Scientist: The target is a DUF1990 domain-containing protein from Actinomycetes: MESISGAVPEGDRRPGPPPEPLPGPALGYQRSTLPAHGRAPEGWREAVATAGLGEGVAVFDALADDLMSLSAHRRSGLRITPTDRGPSVDVIVLDGPMRGPCRLVDRIDESLRQGLVVGTLEGNTAVAEHRCLVDLDPVTSAVTATVRTVWRPRTFYVLPGATAREARAYGRMVDRLLRALGSPRPGGAA

The starting minibinder is: MLEIFDKDYTKEELKEMYKDSTAKLIFMIFQNKDDPDGEDAYSPEDFEIMLAQMLEIIKRIKAA

The predicted pose of the binder on its target:
């Protein structure tokens, strides 16, 4: 049905064009190529960290609020500069390996799972997608946070070790966010 | 590593390579700003390599 030979000019024709461009820049990648579950696509790299962060609905709700407000991101040292111009564009500027304009591209709002997905926009130096989840186990009441970022490696041409250094920067980013989620939050620096 | 410079590029391709090189330099600068004493900080030699590659791209843009 779809042409998958080398004649496909600029990606998948089946999703179709968006109806009208939204104000502001587009994503720097196609979301349909990044599955919500499973491994990163070929040519992409992944950093993931997971930890148990307590038990019970009250802990789950507090962590979900911390995540969905971006408070944990700010405490981890990620700069957040949301734009409130236009309801369809929400630019988040993250520090670290994804530094530059990003967009909140998805929210996961399920009874036992809360999360957000942030993707890099055109103009960002990175091509990456960041996902953060908080889960409540209905049997054990365990609350688990998972921070995952996938990215397409930068081409440094002949700079030795740069790809590995980039991967470690993403690893530190996910680790810092997970630690921020796991830190007590008495409503400020405590 | 100069295999990328073993072939000819159009002026448009070279301009894209220049943009890409600028983005890499920005990433390297901020990595050093964020963690200047870390094991993964980029050295002056790393910057020399990236600037040399960028200079070659610029030379080819001028010649195209």
């Amino acid at each position: 049905m779809e042409s998958i030979s080398g004649a496909v000019p600029e990606g998948d024709r089946r999703p179709g064009p968006p109806p009208e461009p939204l104000p502001g820049p587009a994503l720097g990648y196609q979301r349909s190529t990044l599955p919500a579950h499973g491994r990163a696509p070929e040519g992409w790299r992944e950093a993931v960290a997971t930890a148990g962060l307590g038990e019970g609905v009250a802990v789950f709700d507090a962590l979900a609020d911390d995540l969905m407000s971006l408070s944990a991101h700010r405490r981890s040292g990620l700069r957040i500069t949301p734009t409130d111009r236009g309801p369809s564009v929400d630019v988040i500027v993250l520090d670290g390996p994804m530094r530059g304009p990003c967009r909140l591209v998805d929210r996961i709002d399920e009874s036992l799972r809360q999360g957000l997905v942030v993707g890099t926009l055109e103009g960002n130096t990175a091509v990456a997608e960041h996902r953060c989840l908080v889960d409540l186990d209905p049997v054990t009441s365990a609350v688990t946070a998972t921070v995952r970022t996938v990215w397409r490696p930068r081409t440094f041409y002949v700079l030795p070790g740069a790809t590995a250094r980039e991967a470690r920067a993403y690893g530190r980013m996910v680790d810092r966010l997970l630690r921020a989620l796991g830190s007590p939050r008495p409503g400020g620096a405590a | 590593m100069l295999e990328i410079f073993d072939k000819d590029y159009t002026k448009e391709e070279l301009k894209e390579m220049y943009k890409d090189s600028t983005a890499k330099l920005i990433f390297m600068i901020f990595q050093n700003k964020d963690d200047p004493d870390g094991e993964d900080a980029y050295s002056p030699e790393d910057f020399e390599i990236m600037l040399a590659q960028m200079l070659e791209i610029i030379k080819r843009i001028k010649a195209a």

Where do they meet?

Colleague: The binder has 64 residues, so higher numbers here belong to the target. Binder helix 1 lies against Pro97, Arg99, Thr125 and a loop from Arg154 to Pro160, whose hydrophobic residues also meet helix 2. The binder's connecting loop faces a target helix bearing Arg165, Arg168 and Arg172. All structures and binding changes are computed, not measured.

Scientist: Does binding go down after Q31V and D34Y?

Colleague: Yes, predicted binding falls steeply. Gln31 only grazes Ala169 and Arg172, while Asp34 forms a salt bridge with Arg99 that tyrosine cannot make. Losing that charge may matter, but the variant has no reliable pose to inspect.

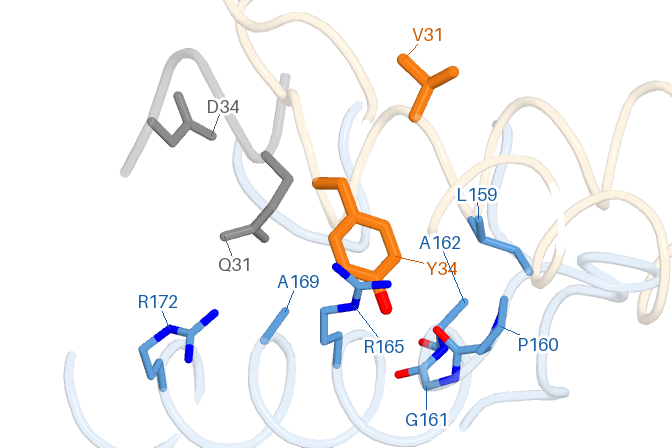
D34Y and Q31V overlaid on the earlier pose, with old side chains gray, new ones orange, and target residues including Ala169 and Arg172 blue. Dashes in these pictures mark polar contacts in a single prediction; only those that persist from model to model count as bonds in the text.

Scientist: Any binding penalty from E16Q, K33E, Y42F and Q53N?

Colleague: None; the prediction is a gain, and this becomes the current lead. Lys33 had no steady contact, whereas Glu33 pairs with Arg99, a plausible benefit, though no substitution is isolated. Phe42 keeps tyrosine's contacts with Leu159, Ala162 and Arg165, position 53 moves from Tyr157 to Val158, and position 16 stays unengaged.

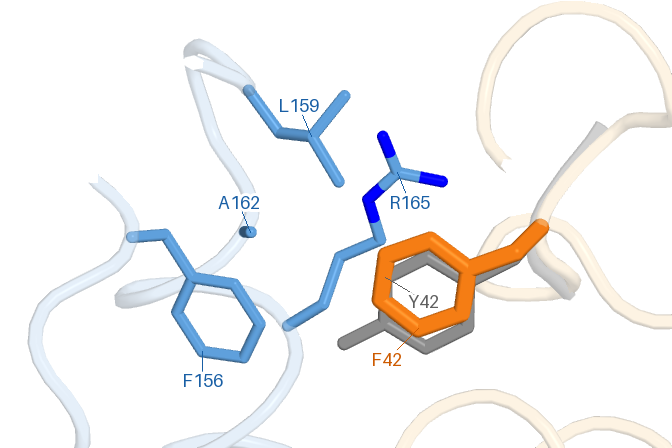
Y42F beside target Phe156, Leu159, Ala162 and Arg165.

Scientist: Rank F30E, E33K, F42Y and M50L against the current lead: which binds more strongly?

Colleague: The lead, by a wide predicted margin. Its Phe30 rests on Arg99, and Glu33 pairs with the same arginine. Removing the ring and reversing that charge could undo both, but the variant cannot be placed with confidence.

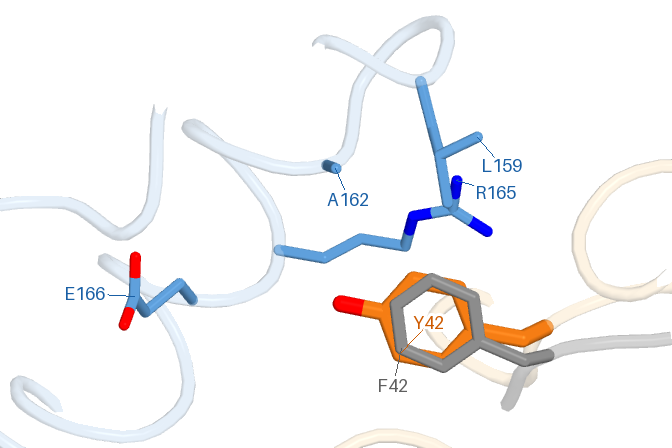
F42Y beside target Leu159, Ala162 and Arg165.

Scientist: Does binding drop with Q31W and F42W?

Colleague: Yes, a large drop is predicted. Trp31 packs against Arg165, Glu166 and Ala169, where glutamine hardly reached the target, and Trp42 adds Phe156. However, helix 1 loses contacts with Thr125 and Pro97, suggesting that bulk here pries the binder away elsewhere.

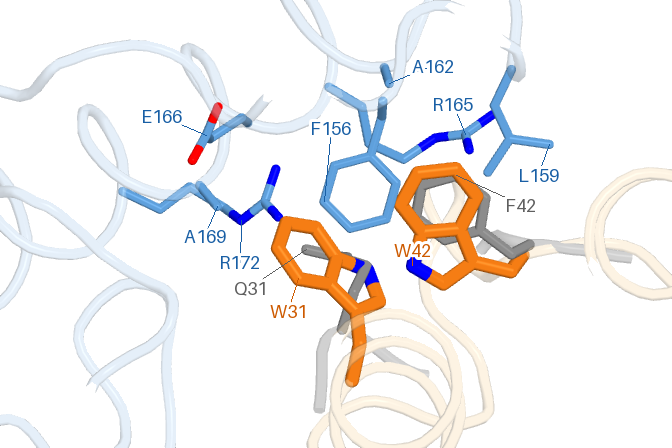
F42W and Q31W with target Phe156, Arg165, Glu166 and Ala169.

Scientist: Is there a penalty for I4Y and M50Y?

Colleague: Yes, modelled binding weakens. Tyr50 meets Val158 and Leu159 more fully than methionine did, but Tyr4 gives up isoleucine's packing against Tyr157 and Val158. Asp20 also loses its hydrogen bond to Tyr157, so the losses seem to outweigh the gain.

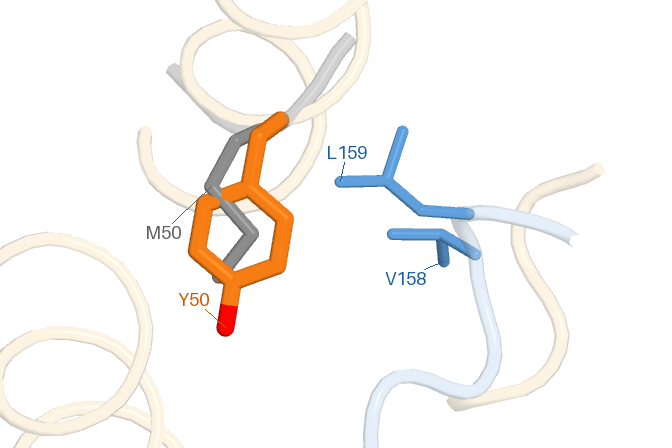
M50Y with target Val158 and Leu159.

Scientist: How do I4E, F27D, E33Q and D40N rank against the lead?

Colleague: Far below it in predicted binding, with no dependable pose. Ile4 and Phe27 supply hydrophobic packing, Phe27 reaching from Pro97 to Ala169, and acids there are probably costly to bury. Meanwhile, neutral amides cannot replace the salt bridges from Glu33 to Arg99 or from Asp40 to Arg168 and Arg172.

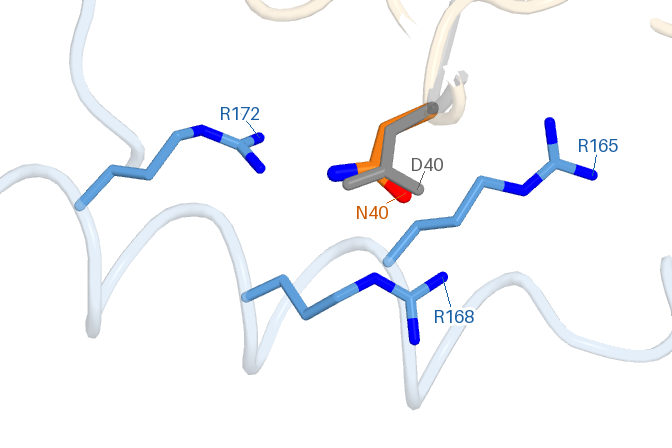
D40N overlaid on the earlier pose, with target Arg165, Arg168 and Arg172.

Scientist: Does binding fall after K24R, E33Y, D40F and N53E?

Colleague: Yes, computed binding falls sharply. Arg24 loses lysine's hydrogen bond to the Thr155 backbone, and Glu53 trades Val158 for Tyr157. The rings at 33 and 40 forfeit their predecessors' salt bridges. Asp34 and Asp35 pick up Arg99 and Arg172, apparently without making up the difference.

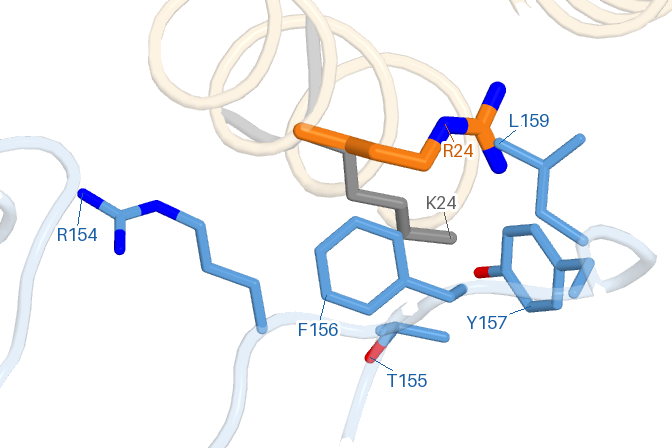
K24R with target Thr155 and Phe156.

Scientist: Any cost from K24L and D46E?

Colleague: None; predicted binding improves, and both carry forward. Leu24 exchanges the Thr155 hydrogen bond for packing against Leu159 while keeping Phe156, which may suit this greasy loop. Glu46 preserves aspartate's Leu159 contact and Arg165 salt bridge. Either substitution could be responsible.

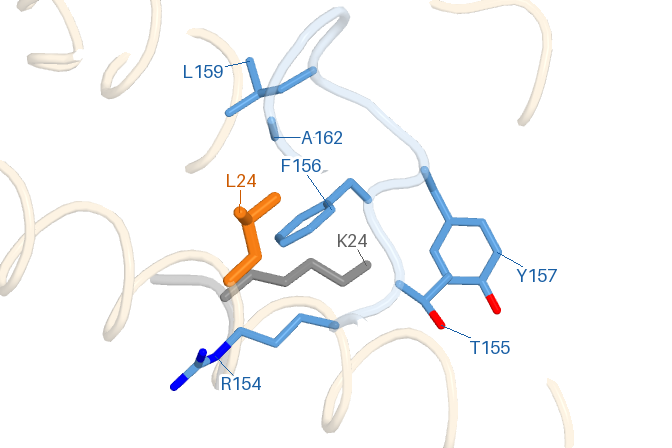
K24L with target Thr155, Phe156 and Leu159.

Scientist: Which binds more strongly, the current lead or a variant with D40W and M50F?

Colleague: The lead is predicted to be much stronger. Trp40 still lies against Arg165 and Arg168 and adds a backbone hydrogen bond, but the salt bridges to Arg168 and Arg172 vanish. Phe50 loses methionine's Leu159 contact. Packing seems a poor replacement for charge beside these arginines.

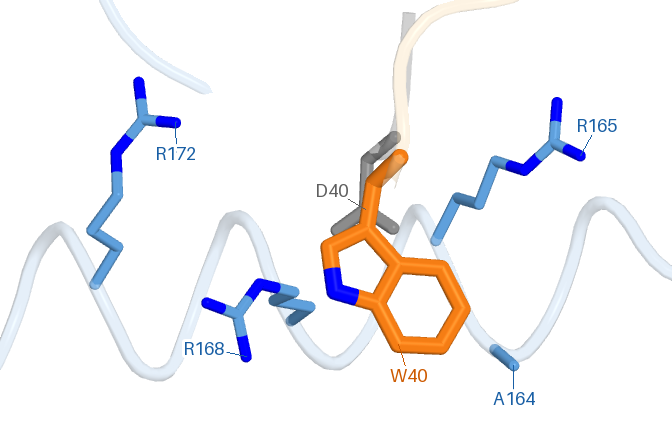
D40W with target Arg165, Arg168 and Arg172.

Scientist: Do L24V and D35P lower binding?

Colleague: Yes, greatly, in the prediction. Val24 touches Arg154 instead of Phe156 and Leu159, and the binder shifts. Position 35 has no steady contact either way, but proline restricts the backbone, so a reshaped loop could matter as much as the shorter side chain at 24.

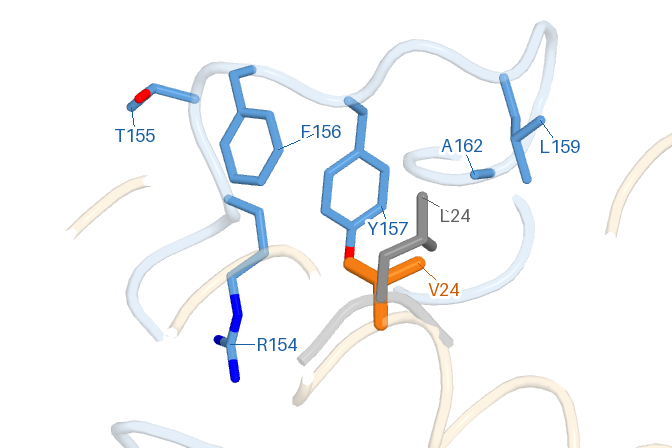
L24V with target Arg154, Phe156 and Leu159.

Scientist: Any penalty from I4V, A23E, L24I and I49W?

Colleague: Essentially none is predicted, and no bonus either. Val4 loses most of its packing, Ile24 swaps Leu159 for Thr155, and Glu23 retains the Thr125 contact and backbone bond to Arg154. Trp49 leaves Leu159 to hydrogen-bond with the Val158 backbone. Gains and losses may cancel; the lead stays.

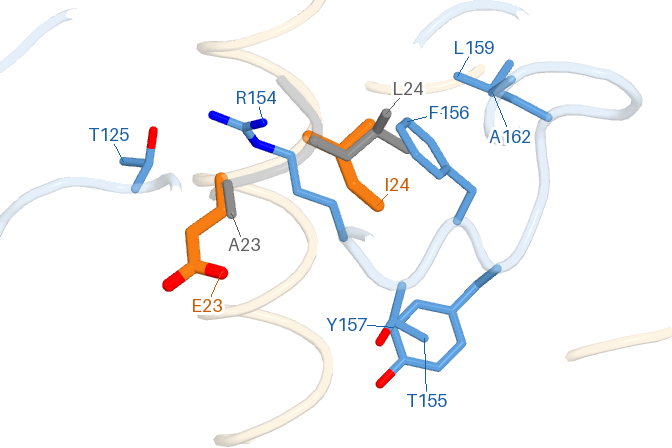
L24I and A23E with target Thr125, Arg154, Thr155 and Phe156.

Scientist: Rank D20E and N53H against the lead.

Colleague: They look about equivalent in the model, so neither is kept. Asp20 only packed against Thr155, while the longer Glu20 hydrogen-bonds to the Thr155 and Phe156 backbone. His53 keeps Val158. Contacts lost by Leu24 and Phe27 may offset the new bonds.

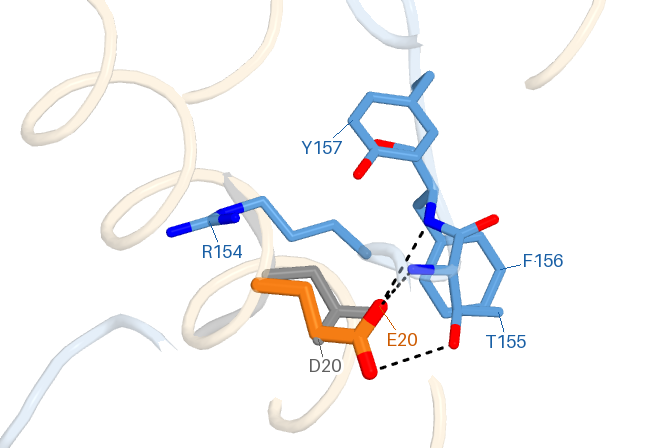
D20E with target Thr155 and Phe156.

Scientist: Does binding decline with A23G and I26K?

Colleague: No, predicted binding rises, making this the current lead. Gly23 bonds through its backbone to Thr125, where alanine bonded to Arg154, and Lys26 keeps isoleucine's Thr125 contact. Tyr9, Glu13 and Gln16 now gather around Phe156. Removing a methyl may let helix 1 settle differently, though the substitutions aren't separated.

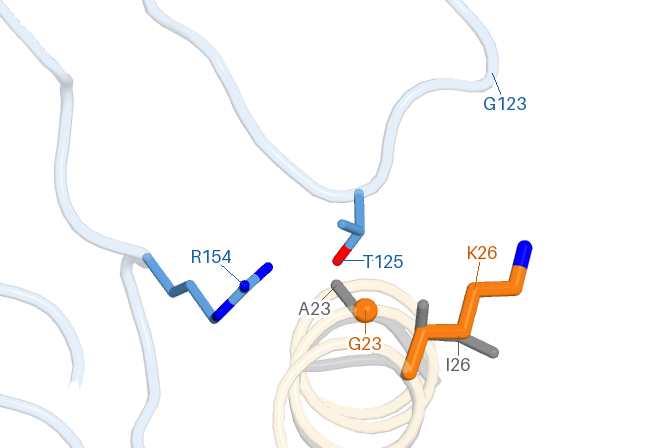
A23G and I26K with target Gly123, Thr125 and Arg154.

Scientist: Do K26V and N53Q carry a penalty?

Colleague: Yes, weaker binding is expected. Asn53 hydrogen-bonds to the Val158 backbone, whereas the longer glutamine only brushes that loop. Val26 still meets Thr125, but Gly23's bond returns to Arg154. Losing either hydrogen bond could contribute.

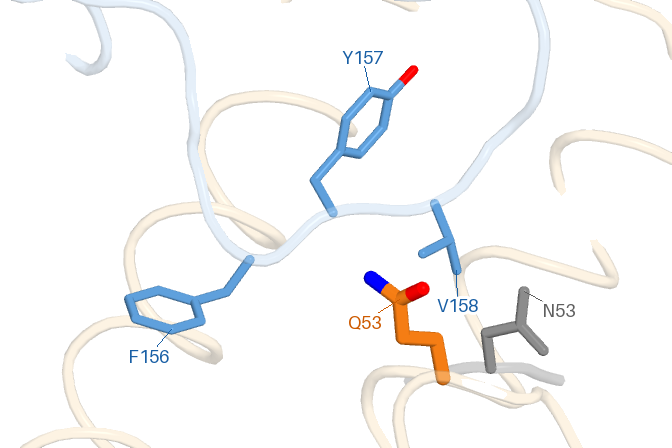
N53Q with target Phe156, Tyr157 and Val158.

Scientist: Which is stronger, M17Y with D20K or the lead?

Colleague: The lead, by far, as modelled. Met17 packs against Phe156 and Val158, while Tyr17 just skims the loop. In this lead Asp20 touches Arg154 and bonds to the Thr155 and Phe156 backbone. Lys20 makes no lasting contact, perhaps because it cannot accept those bonds and Arg154 repels it.

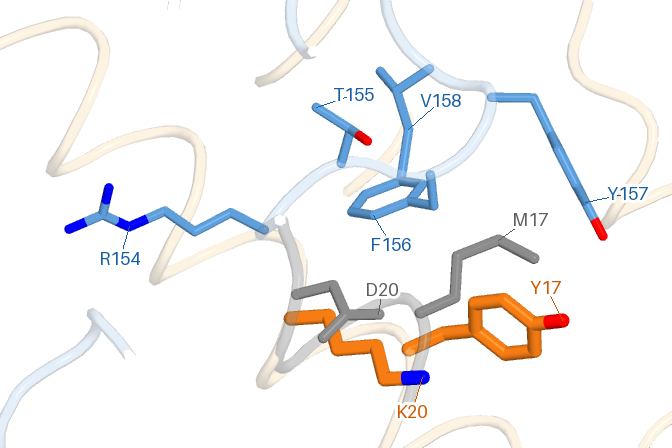
D20K and M17Y with target Arg154, Thr155, Phe156 and Val158.

Scientist: Does binding go down with F30Y and N53H?

Colleague: Yes, it is predicted to. Tyr30 meets Arg99 and Thr125 just as phenylalanine does, while His53 keeps Val158 but loses the backbone hydrogen bond. That loss may explain it, although histidine was part of a level round on an earlier lead, and the added hydroxyl could matter too.

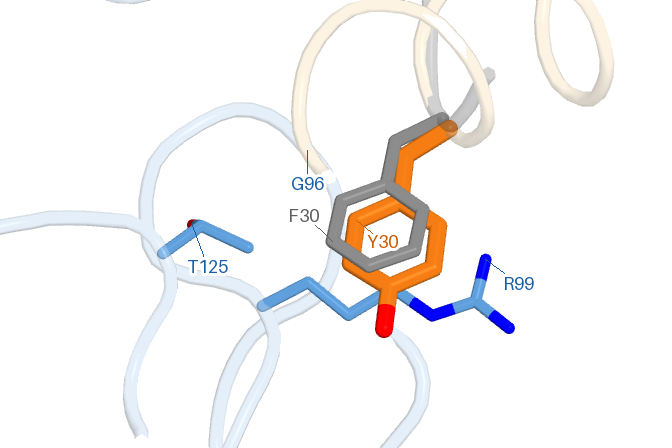
F30Y with target Gly96, Arg99 and Thr125.

Scientist: Any penalty from L2Y, D20M, L24E and E46S?

Colleague: Yes, a heavy predicted one. Tyr2 loses Pro160, Met20 drops aspartate's hydrogen bonds, and Ser46 loses the Arg165 salt bridge. Glu24 takes over the bonds to Thr155 and Phe156, but charge in place of leucine may be costly beside this hydrophobic loop.

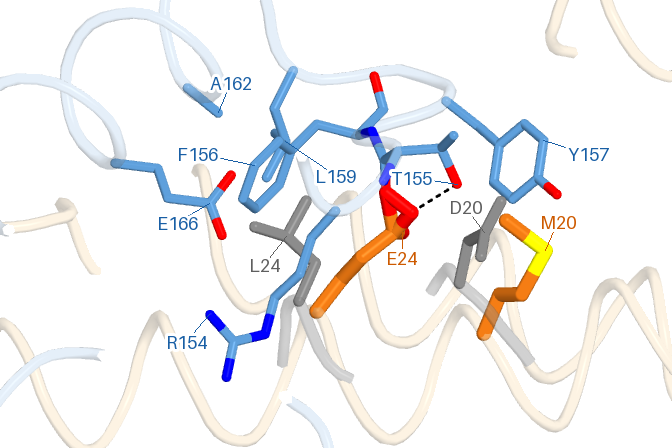
L24E and D20M with target Arg154, Thr155 and Phe156.

Scientist: Where do F42W and N53I rank against the lead?

Colleague: Much lower in computed binding. Trp42 adds Ala162 and Ile53 adds Phe156, but the Val158 hydrogen bond goes, and Tyr9, Glu13 and Gln16 leave Phe156. Both rounds with Trp42 lose contacts elsewhere, hinting that it is too large, though it never appears alone.

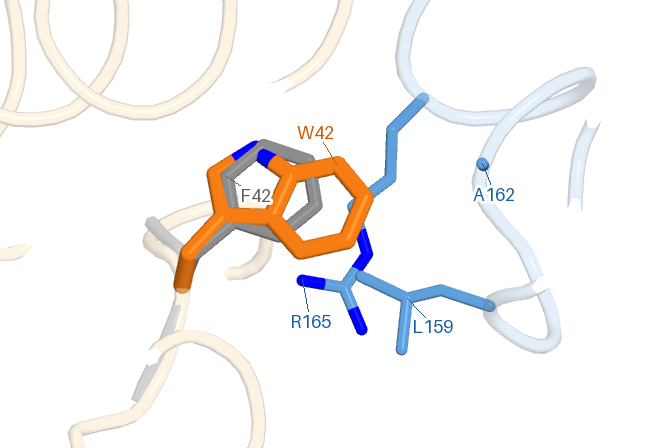
F42W with target Leu159, Ala162 and Arg165.

Scientist: Which design comes out best overall?

Colleague: The one carrying E16Q, A23G, K24L, I26K, K33E, Y42F, D46E and Q53N. Its predicted binding is far better than the start's, and its interface is confidently modelled: MLEIFDKDYTKEELKQMYKDSTGLLKFMIFQNEDDPDGEDAFSPEEFEIMLANMLEIIKRIKAA

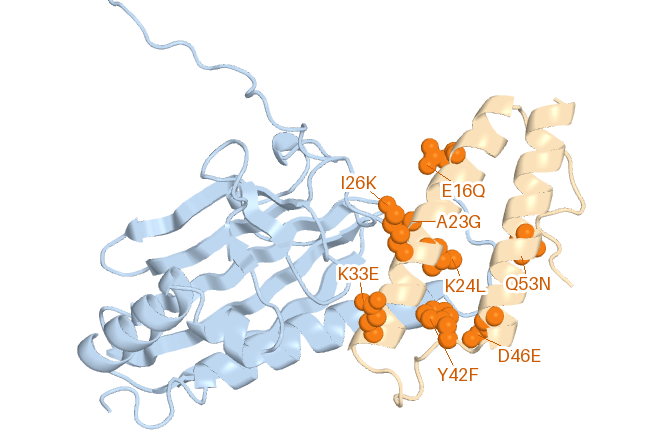
The final complex, with the target pale blue, the binder pale orange, and side chains that differ from the start as orange spheres.

Scientist: What does this target want from a binder?

Colleague: The predictions favor acids facing its arginines: Glu33 for Arg99, Asp40 for Arg168 and Arg172, and Glu46 for Arg165. They favor phenylalanines at 27, 30 and 42, with moderately sized hydrophobic residues at 4, 17, 24 and 50 along the loop around Phe156 and Leu159. Asp20 and Asn53 hydrogen-bond to that loop's backbone, while tiny Gly23 bonds to Thr125.

Because substitutions come in groups, individual preferences remain inferences. Still, the predictions argue against removing those acids, putting charge at 27 or 30 or lysine at 20, and adding bulky rings at 31, 42 or 50, where local gains can come with losses elsewhere.